Student: The target is 2-C-methyl-D-erythritol 2,4-cyclodiphosphate synthase, a bacterial enzyme of isoprenoid synthesis. Its sequence: MRVGLGYDIHRLVTGRKLVLGGVEIPFEKGLDGHSDADVLVHAVCDAVLGAAGMDDIGAHFPETDDRFRDIRSLLLLEEVRNMISGKGFAVINIDATVIAQAPRLGSYREAMEKNIAGALSITSSLVNVKFTTNEKLGPVGTGEGIAAMGIAMVESV
The binder is a 94-residue minibinder, and it starts as: DNNFFEYLVKMFQNFLNALIKEFEDGDDNDEDDYEDFASEFDYFLDFLEARYKEYKKKDPDYSEEDEKEFQAMMQEVQSFKKAFMAELKEKIKR

In silico complex, binder last:
Amino acid sequence: MRVGLGYDIHRLVTGRKLVLGGVEIPFEKGLDGHSDADVLVHAVCDAVLGAAGMDDIGAHFPETDDRFRDIRSLLLLEEVRNMISGKGFAVINIDATVIAQAPRLGSYREAMEKNIAGALSITSSLVNVKFTTNEKLGPVGTGEGIAAMGIAMVESV
Amino acid sequence: DNNFFEYLVKMFQNFLNALIKEFEDGDDNDEDDYEDFASEFDYFLDFLEARYKEYKKKDPDYSEEDEKEFQAMMQEVQSFKKAFMAELKEKIKR
């Protein structure tokens, strides 16, 4: 069994939709980035790739590649699953935390877990998404960004 | 545009379902919860304003009927906010 860790942070800006775990959250600001900037899904991608020893999302889906412009990040996660499967690994479980001061996210948890589980072809009970504030401290605590971290466990198959 | 206002209605329904779930799941509501829920309504109202502003920029056929429909939606959200916050205030008093 192998473990990977992922971390990502994106700036909140006006003029973007806020997408987390494949769910559009009603908020004036959204996350800045080349894809839909889904910071939760990106952290999960990095965790899964890390567990398989395959670098990070940026190594495989560079921002300079127009094939990935405006792509839904859940499609990137599906590709990550295919990549680790080709290397002889399968995902066991995901544990993730979104760090955001606003808006409240807890009620979207089940939908996020279902979307991530679907992309990884695992049951939603194997995906756990948690939420915390940053206690109004630093850039996340002042509403300048949203961060996420994830842990993935994979096994040889 | 019919698709735009259907999108806003769907987002409002999702917001209400999320908000009601948070309210029902809360055991020890207090004055801090009152301010937090008020902020969530303000975030949602800001979201509506931002999306309508972008809609007006991108749709050369925007109309006075669109403006009336948007203002009716804003009033509906404000009315729901008032009712919800009043119910929350009564819950806190208990």
């Amino acid at each position: 069994m192998r473990v990977g860790l992922g971390y990502d942070i994106h700036r909140l800006v006006t003029g973007r939709k806020l997408v987390l775990g494949g769910v559009e959250i009603p908020f004036e600001k959204g996350l800045d980035g080349h894809s839909d900037a889904d910071v939760l899904v990106h952290a999960v991608c990095d965790a899964v790739l890390g567990a398989a020893g395959m670098d990070d999302i940026g190594a495989h889906f560079p921002e300079t590649d127009d094939r990935f412009r405006d792509i839904r990040s859940l499609l990137l996660l599906e590709e990550v699953r295919n990549m680790i499967s080709g290397k002889g690994f399968a995902v066991i479980n995901i544990d993730a935390t979104v760090i955001a001061q606003a808006p409240r996210l807890g009620s979207y948890r089940e939908a996020m877990e279902k979307n991530i589980a679907g992309a990884l072809s695992i049951t939603s009970s194997l995906v756990n998404v948690k939420f915390t504030t940053n206690e109004k401290l630093g850039p996340v605590g002042t509403g300048e960004g949203i961060a996420a971290m994830g842990i993935a466990m994979v096994e040889s198959v | 545009d019919n698709n735009f206002f259907e999108y806003l209605v769907k987002m409002f329904q999702n917001f209400l379902n999320a908000l009601i779930k948070e309210f029902e799941d809360g055991d020890d509501n207090d004055e801090d919860d009152y301010e937090d829920f008020a902020s969530e309504f303000d975030y949602f109202l800001d979201f509506l304003e931002a999306r309508y502003k972008e809609y007006k920029k991108k749709d050369p056929d925007y109309s006075e009927e669109d403006e009336k429909e948007f203002q009716a939606m804003m009033q509906e959200v404000q009315s729901f906010k008032k009712a919800f916050m009043a119910e929350l205030k009564e819950k806190i008093k208990r």
Where does it sit?

Tutor: Helices 1 and 2 of the binder cover three target loops, T14 to K17, E24 to E28 and A102 to R104, plus S107 and Y108 on a target helix. The site mixes greasy P26 and F27, acidic E24 and E28, and basic R104. Both the structures and the verdicts on binding are computed, the verdicts from a score of the modelled interface; nothing here is measured.

Student: Take A18V, D36N and D46E. In the parent, helix 1's A18 rests against the target's Y108. On helix 2, D36 forms a salt bridge with R104, and D46 sits by E28, a like charge. What happens?

Tutor: The mutant is predicted to impair binding, so the parent stays. The model gives no trustworthy placement, so new contacts can't be read. One likely factor is D36N, which removes a charge that pairs with R104.

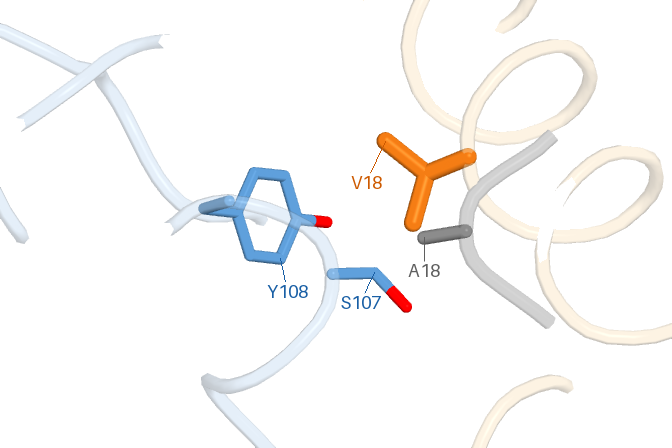
Close-up of A18V, with the old side chain in gray, the new one in orange and the target's S107 and Y108 in blue. The close-ups each come from a single predicted structure, whose polar contacts are dashed; the text goes by what most predictions agree on, which may be fewer bonds.

Student: Next, A18R, Y43F and F44M. A18 lies against the target's Y108, Y43 covers F27, A102 and P103, and F44 touches P26.

Tutor: Binding is predicted to be strongly impaired, and the parent is kept. Again the pose is too uncertain to list contacts. Arginine is far larger than alanine and charged, so it may fit poorly beside Y108, though three substitutions share the blame.

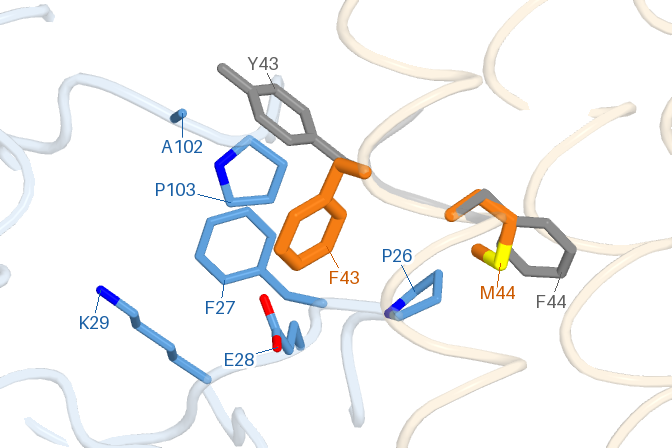
Y43F and F44M laid onto the earlier design's pose, near the target's P26, F27, E28, K29, A102 and P103.

Student: What about E22W, F47V and R51K? E22, on helix 1, forms a salt bridge with the target's R104. On helix 2, F47 lies on P26 and F27, while R51 only grazes R16, K17, F27 and E28.

Tutor: This mutant is predicted to impair binding badly, and the parent is unchanged. No reliable interface emerges. E22W probably hurts by giving up the negative charge facing R104, but nothing isolates it.

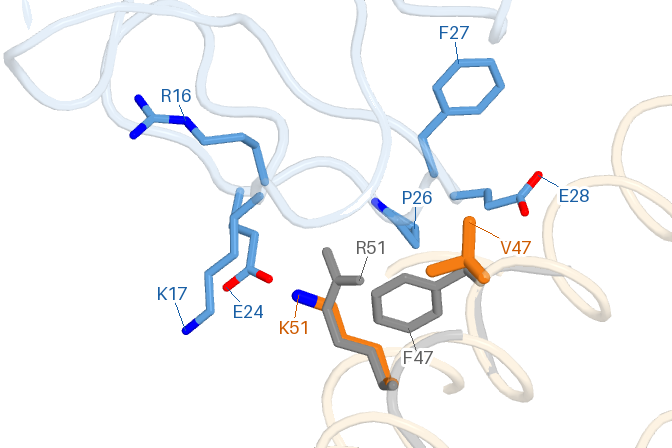
F47V and R51K laid onto the earlier design's pose, near the target's R16, K17, E24, P26, F27 and E28.

Student: Now A18R, E40K and F47K. E40 touches the target's P103 and R104 and hydrogen-bonds to R104's backbone; A18 meets Y108, and F47 meets P26 and F27.

Tutor: It is predicted to impair binding, so the parent carries on. The new contacts are unresolved. E40K puts a positive charge near positive R104, where repulsion is likely.

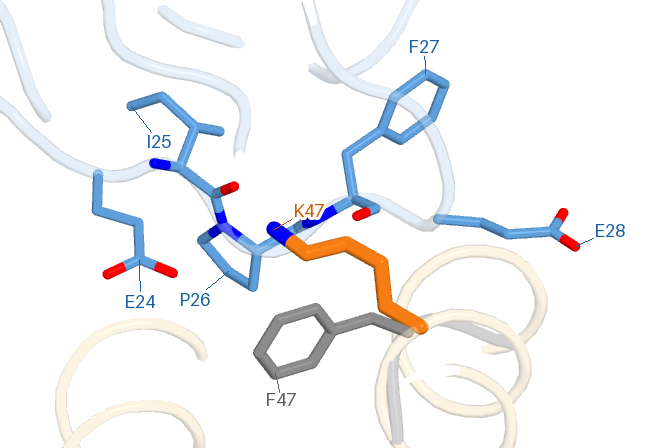
F47K laid onto the earlier design's pose, near the target's E24, I25, P26, F27 and E28.

Student: Suppose E40I, Y43H and F47V go in together. E40 works against the target's P103 and R104, Y43 against F27, A102 and P103, and F47 against P26 and F27.

Tutor: Binding is predicted to suffer a large loss, and the parent remains. The modelled pose can't be trusted. Valine is smaller than phenylalanine and has no ring, so F47V probably covers P26 and F27 less well.

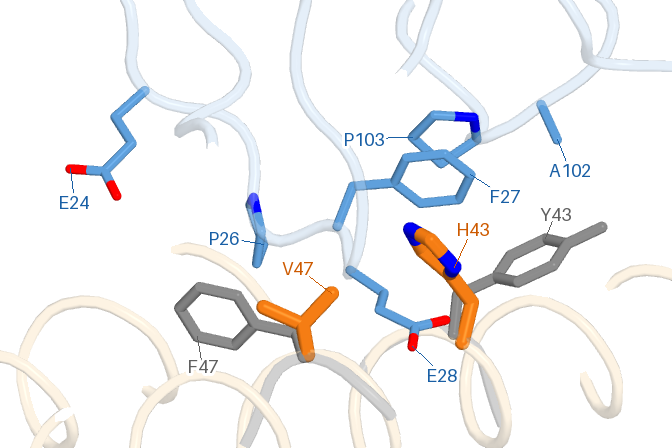
Y43H and F47V laid onto the earlier design's pose, near the target's E24, P26, F27, E28, A102 and P103.

Student: Then Y7N, F15V and A18E, all on helix 1. Y7 hydrogen-bonds to the target's E24 and lies against it, F15 lightly brushes P26 and Y108, and A18 rests on Y108.

Tutor: The mutant is predicted to impair binding, and the parent holds its place. Its contacts stay undefined. A18E, like A18R, swaps a small neutral residue for a larger charged one, a plausible source of trouble beside Y108.

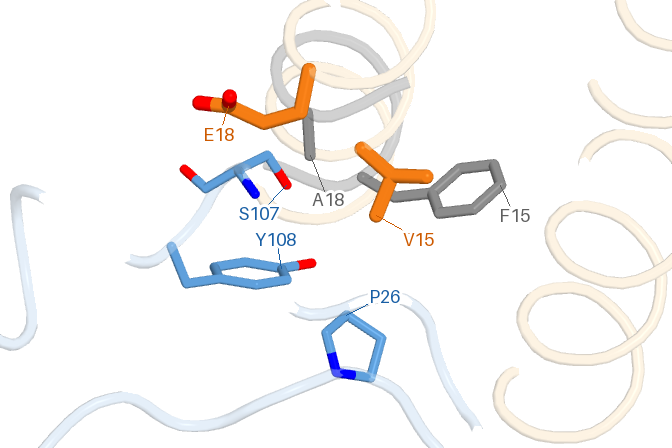
A18E and F15V near the target's P26, S107 and Y108.

Student: How about E22D, F47V and A50V? E22 pairs with the target's R104, F47 covers P26 and F27, and A50 just reaches E28.

Tutor: A severe drop in binding is predicted, so the parent stands. The model commits to no clear interface. E22D keeps the negative charge, so the lost bulk of F47V is a likelier culprit, though the set can't prove it.

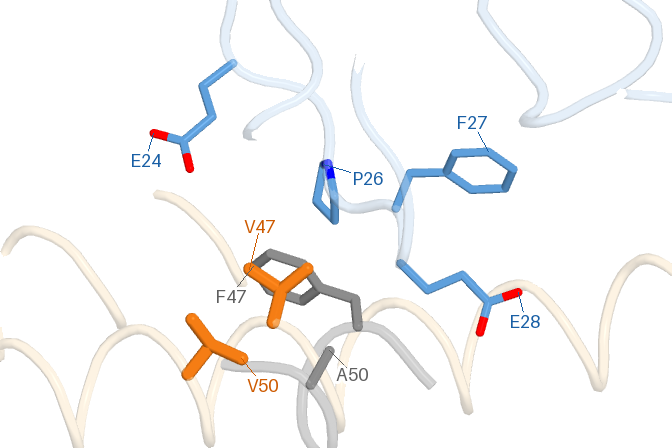
F47V and A50V near the target's E24, P26, F27 and E28.

Student: And Y7W, E40W and F47L? Y7 bonds to and covers the target's E24, E40 engages P103 and R104, and F47 sits on P26 and F27.

Tutor: This one is predicted to impair binding by a wide margin; the parent is retained. Where the new side chains settle is unclear. E40W probably costs something by removing the acid beside R104.

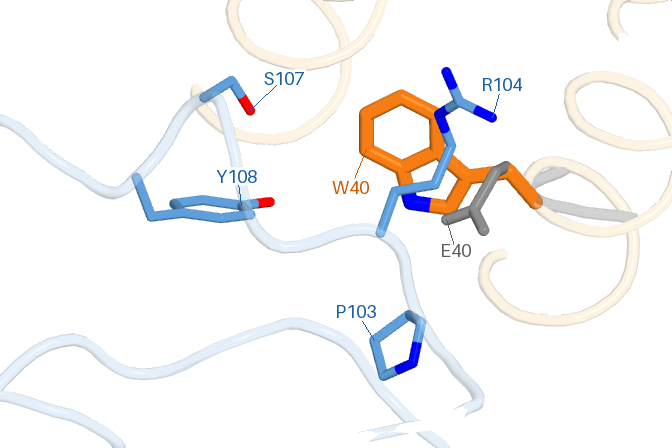
E40W laid onto the earlier design's pose, near the target's P103, R104, S107 and Y108.

Student: Here is a lone substitution: Y7Q. The tyrosine both hydrogen-bonds to the target's E24 and lies against it.

Tutor: It is predicted to impair binding, and the parent is kept. Because nothing else changes, the loss belongs to this position. Glutamine is polar too but has no aromatic ring, so the ring probably matters. The new pose is too doubtful to confirm that.

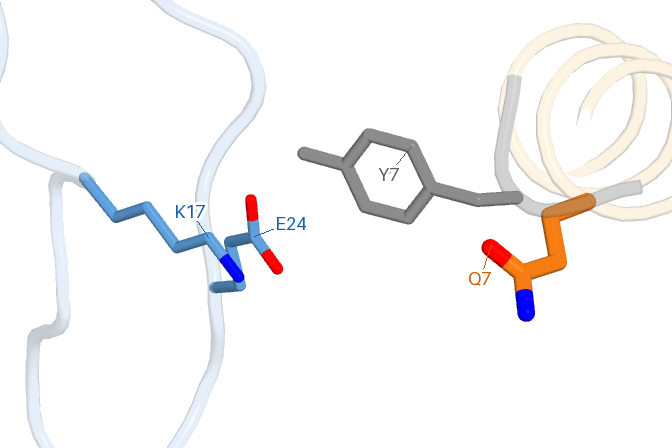
Y7Q near the target's K17 and E24.

Student: Try Y7R, D36H and R51F. Y7 holds the target's E24, D36 pairs with R104, and R51 makes slight contact with R16, K17, F27 and E28.

Tutor: Binding is predicted to be heavily impaired, leaving the parent in place. No dependable contacts come out. Arginine's charge is opposite to E24's, yet it lacks tyrosine's ring, which may be why it is no rescue here.

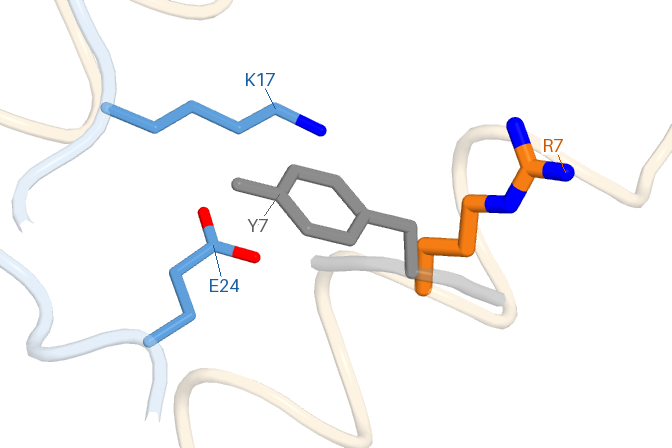
Y7R laid onto the earlier design's pose, near the target's K17 and E24.

Student: Consider N14T, E22D and D46N. N14 barely reaches the target's Y108, E22 forms the salt bridge with R104, and D46 lies against E28 with the same charge.

Tutor: This mutant is predicted to improve binding, and it becomes the new parent. D22 keeps the salt bridge and adds a hydrogen bond to S107, N46 now hydrogen-bonds to E28, and T14 lightly meets P26 and Y108. Relieving the like charges at E28 probably helps, but the three substitutions can't be ranked.

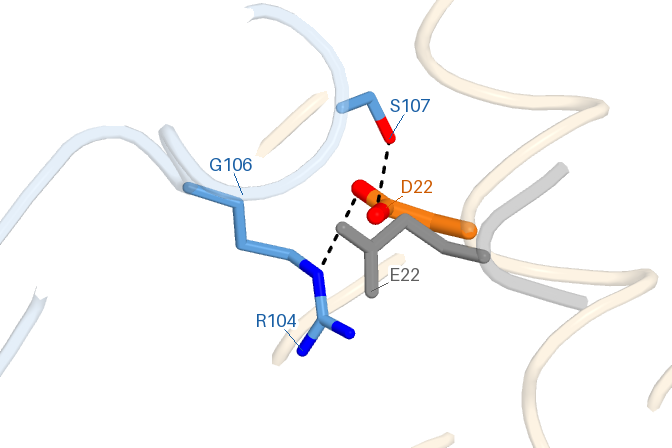
E22D near the target's R104, G106 and S107.

Student: From that parent, Y7F, F15E and K21E. Y7 bonds to the target's E24 and covers it, F15 grazes P26, and K21 rests against S107.

Tutor: It is predicted to impair binding greatly, so the parent does not change. The interface can't be read with confidence. Phenylalanine keeps the ring but has no hydroxyl, so Y7F must lose the side-chain hydrogen bond to E24, one likely cost.

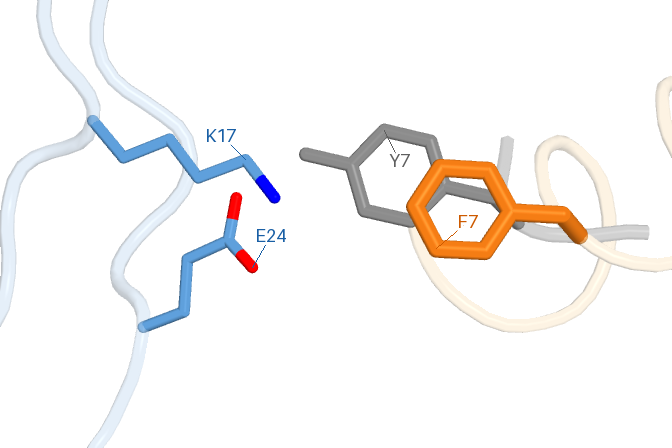
Y7F laid onto the earlier design's pose, near the target's K17 and E24.

Student: Next come A50V, E54Q and K89Q. In this parent A50 has no steady target contact, E54 only skims G15, and K89, on helix 3, touches nothing on the target.

Tutor: The set is predicted to improve binding and is carried forward as the parent. V50 now lies against T14, Q54 hydrogen-bonds to G15's backbone, and the unchanged R51 gains a hydrogen bond to R16's backbone. Q89 still makes no contact. Valine's extra bulk probably helps it reach T14, but the gain is shared.

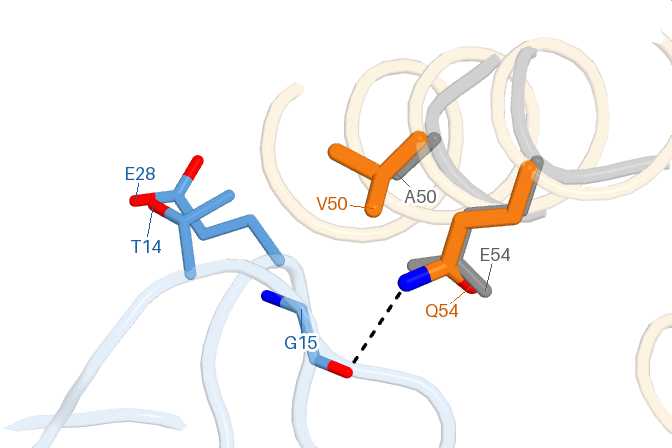
A50V and E54Q near the target's T14, G15 and E28.

Student: Now Y43G, F47Y and R51V. Y43 covers the target's F27, A102 and P103, F47 covers P26 and F27, and R51 hydrogen-bonds to R16's backbone.

Tutor: Binding is predicted to be impaired by a large amount, and the parent survives. The mutant's contacts are not resolved. Glycine has no side chain to cover what Y43 covers, a probable loss.

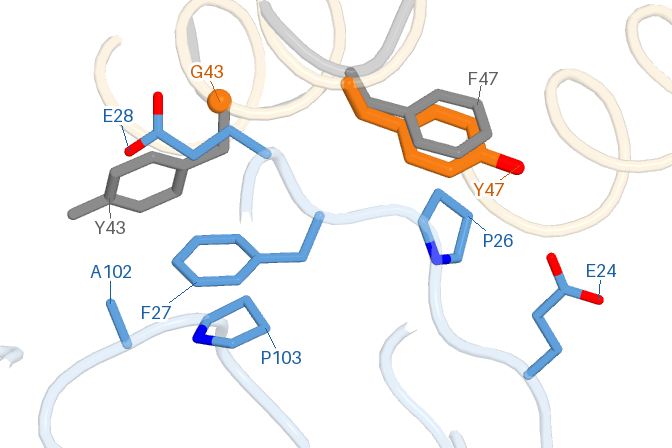
F47Y and Y43G near the target's E24, P26, F27, E28, A102 and P103.

Student: What does D27P do alone? D27 is in a loop and has no steady contact with the target.

Tutor: It is predicted to leave binding about the same, so the parent stays. P27 makes no target contact either. V50 loses its touch on T14, which suggests that contact adds little by itself.

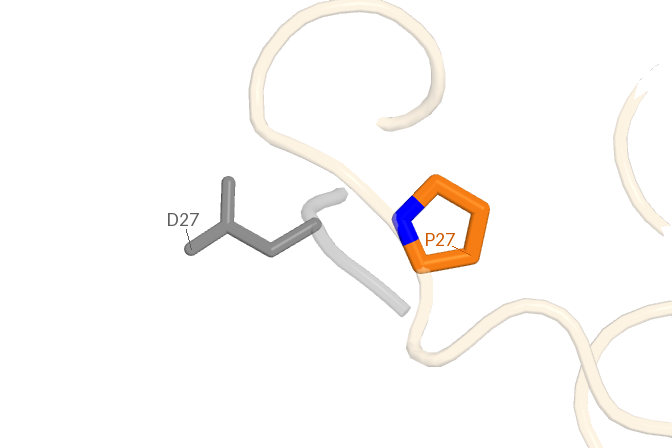
D27P with the old binder laid onto the new pose; no target residue is close enough to be drawn.

Student: Then A18I, D22I and F47Y. A18's backbone hydrogen-bonds to the target's S107 while its side chain meets Y108, D22 pairs with R104 and bonds to S107, and F47 sits on P26 and F27.

Tutor: The mutant is predicted to impair binding severely; the parent is untouched. No firm pose appears. Isoleucine can't carry the charge that D22 offers R104, a likely part of the damage.

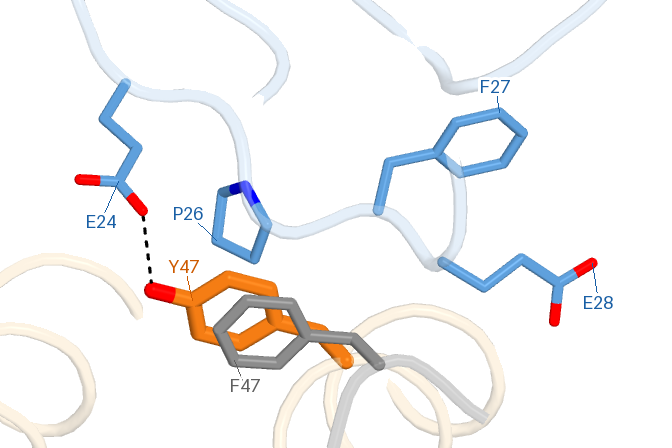
F47Y near the target's E24, P26, F27 and E28.

Student: And L16Q by itself? L16 is on helix 1 and has no steady target contact.

Tutor: This substitution is predicted to improve binding, and it joins the parent. Q16 doesn't touch the target either, and D36 even loses its salt bridge with R104. The contacts don't explain the gain.

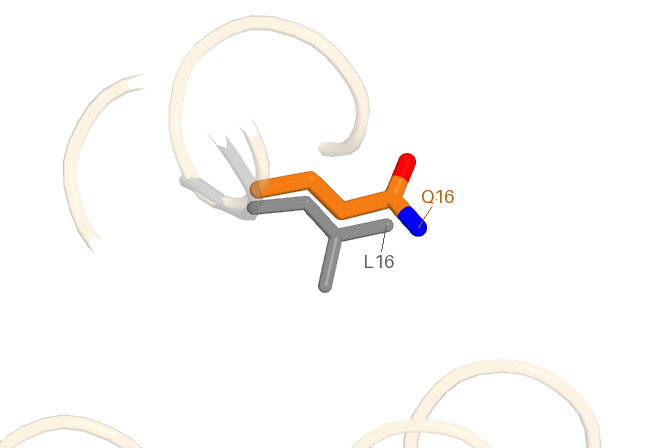
L16Q on helix 1; no target residue is close enough to be drawn.

Student: So which design is best overall?

Tutor: That mutant is, carrying N14T, L16Q, E22D, D46N, A50V, E54Q and K89Q. It is predicted to bind far better than the start, with a confidently modelled interface. Its sequence: DNNFFEYLVKMFQTFQNALIKDFEDGDDNDEDDYEDFASEFDYFLNFLEVRYKQYKKKDPDYSEEDEKEFQAMMQEVQSFKKAFMAELQEKIKR

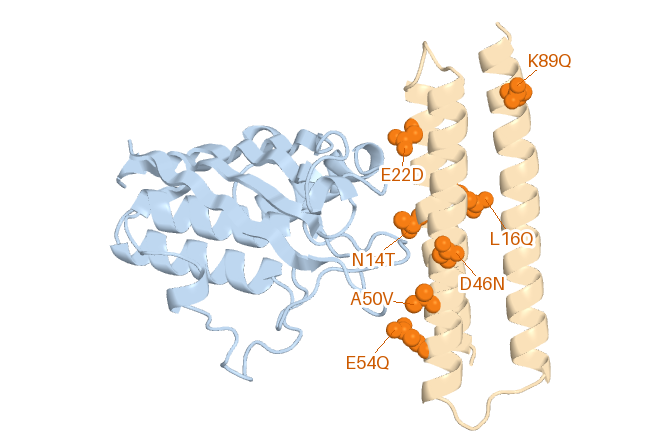
The whole final complex, target in pale blue and binder in pale orange, with side chains that differ from the start as orange spheres.

Student: What does this target want from a binder?

Tutor: The predictions favor a tyrosine at 7, against the target's E24. Q alone is worse, and N, W, R and F appear only in losing sets. They favor aromatic cover over P26, F27, A102 and P103 from Y43, F44 and F47. Every set that alters these loses, even with tyrosine at 47, though none tests one alone.

Near R104, acids suit positions 22 and 40. Aspartate at 22 appears in both a losing and a winning set, so its company matters. D36 looks less essential, since its salt bridge disappears in the best design. Position 18 seems to want small alanine by Y108: V, I, R and E all sit in losing sets.

Facing E28, uncharged N46 looks better than an acid. At the edge, R51 and Q54 can hydrogen-bond to the backbones of R16 and G15, and every set replacing R51 does much worse.

So avoid positive charge near R104, negative charge near E28, and shrinking the aromatic patch. L16Q adds a caution: a residue away from the interface can also shift the prediction, for reasons the contacts don't show.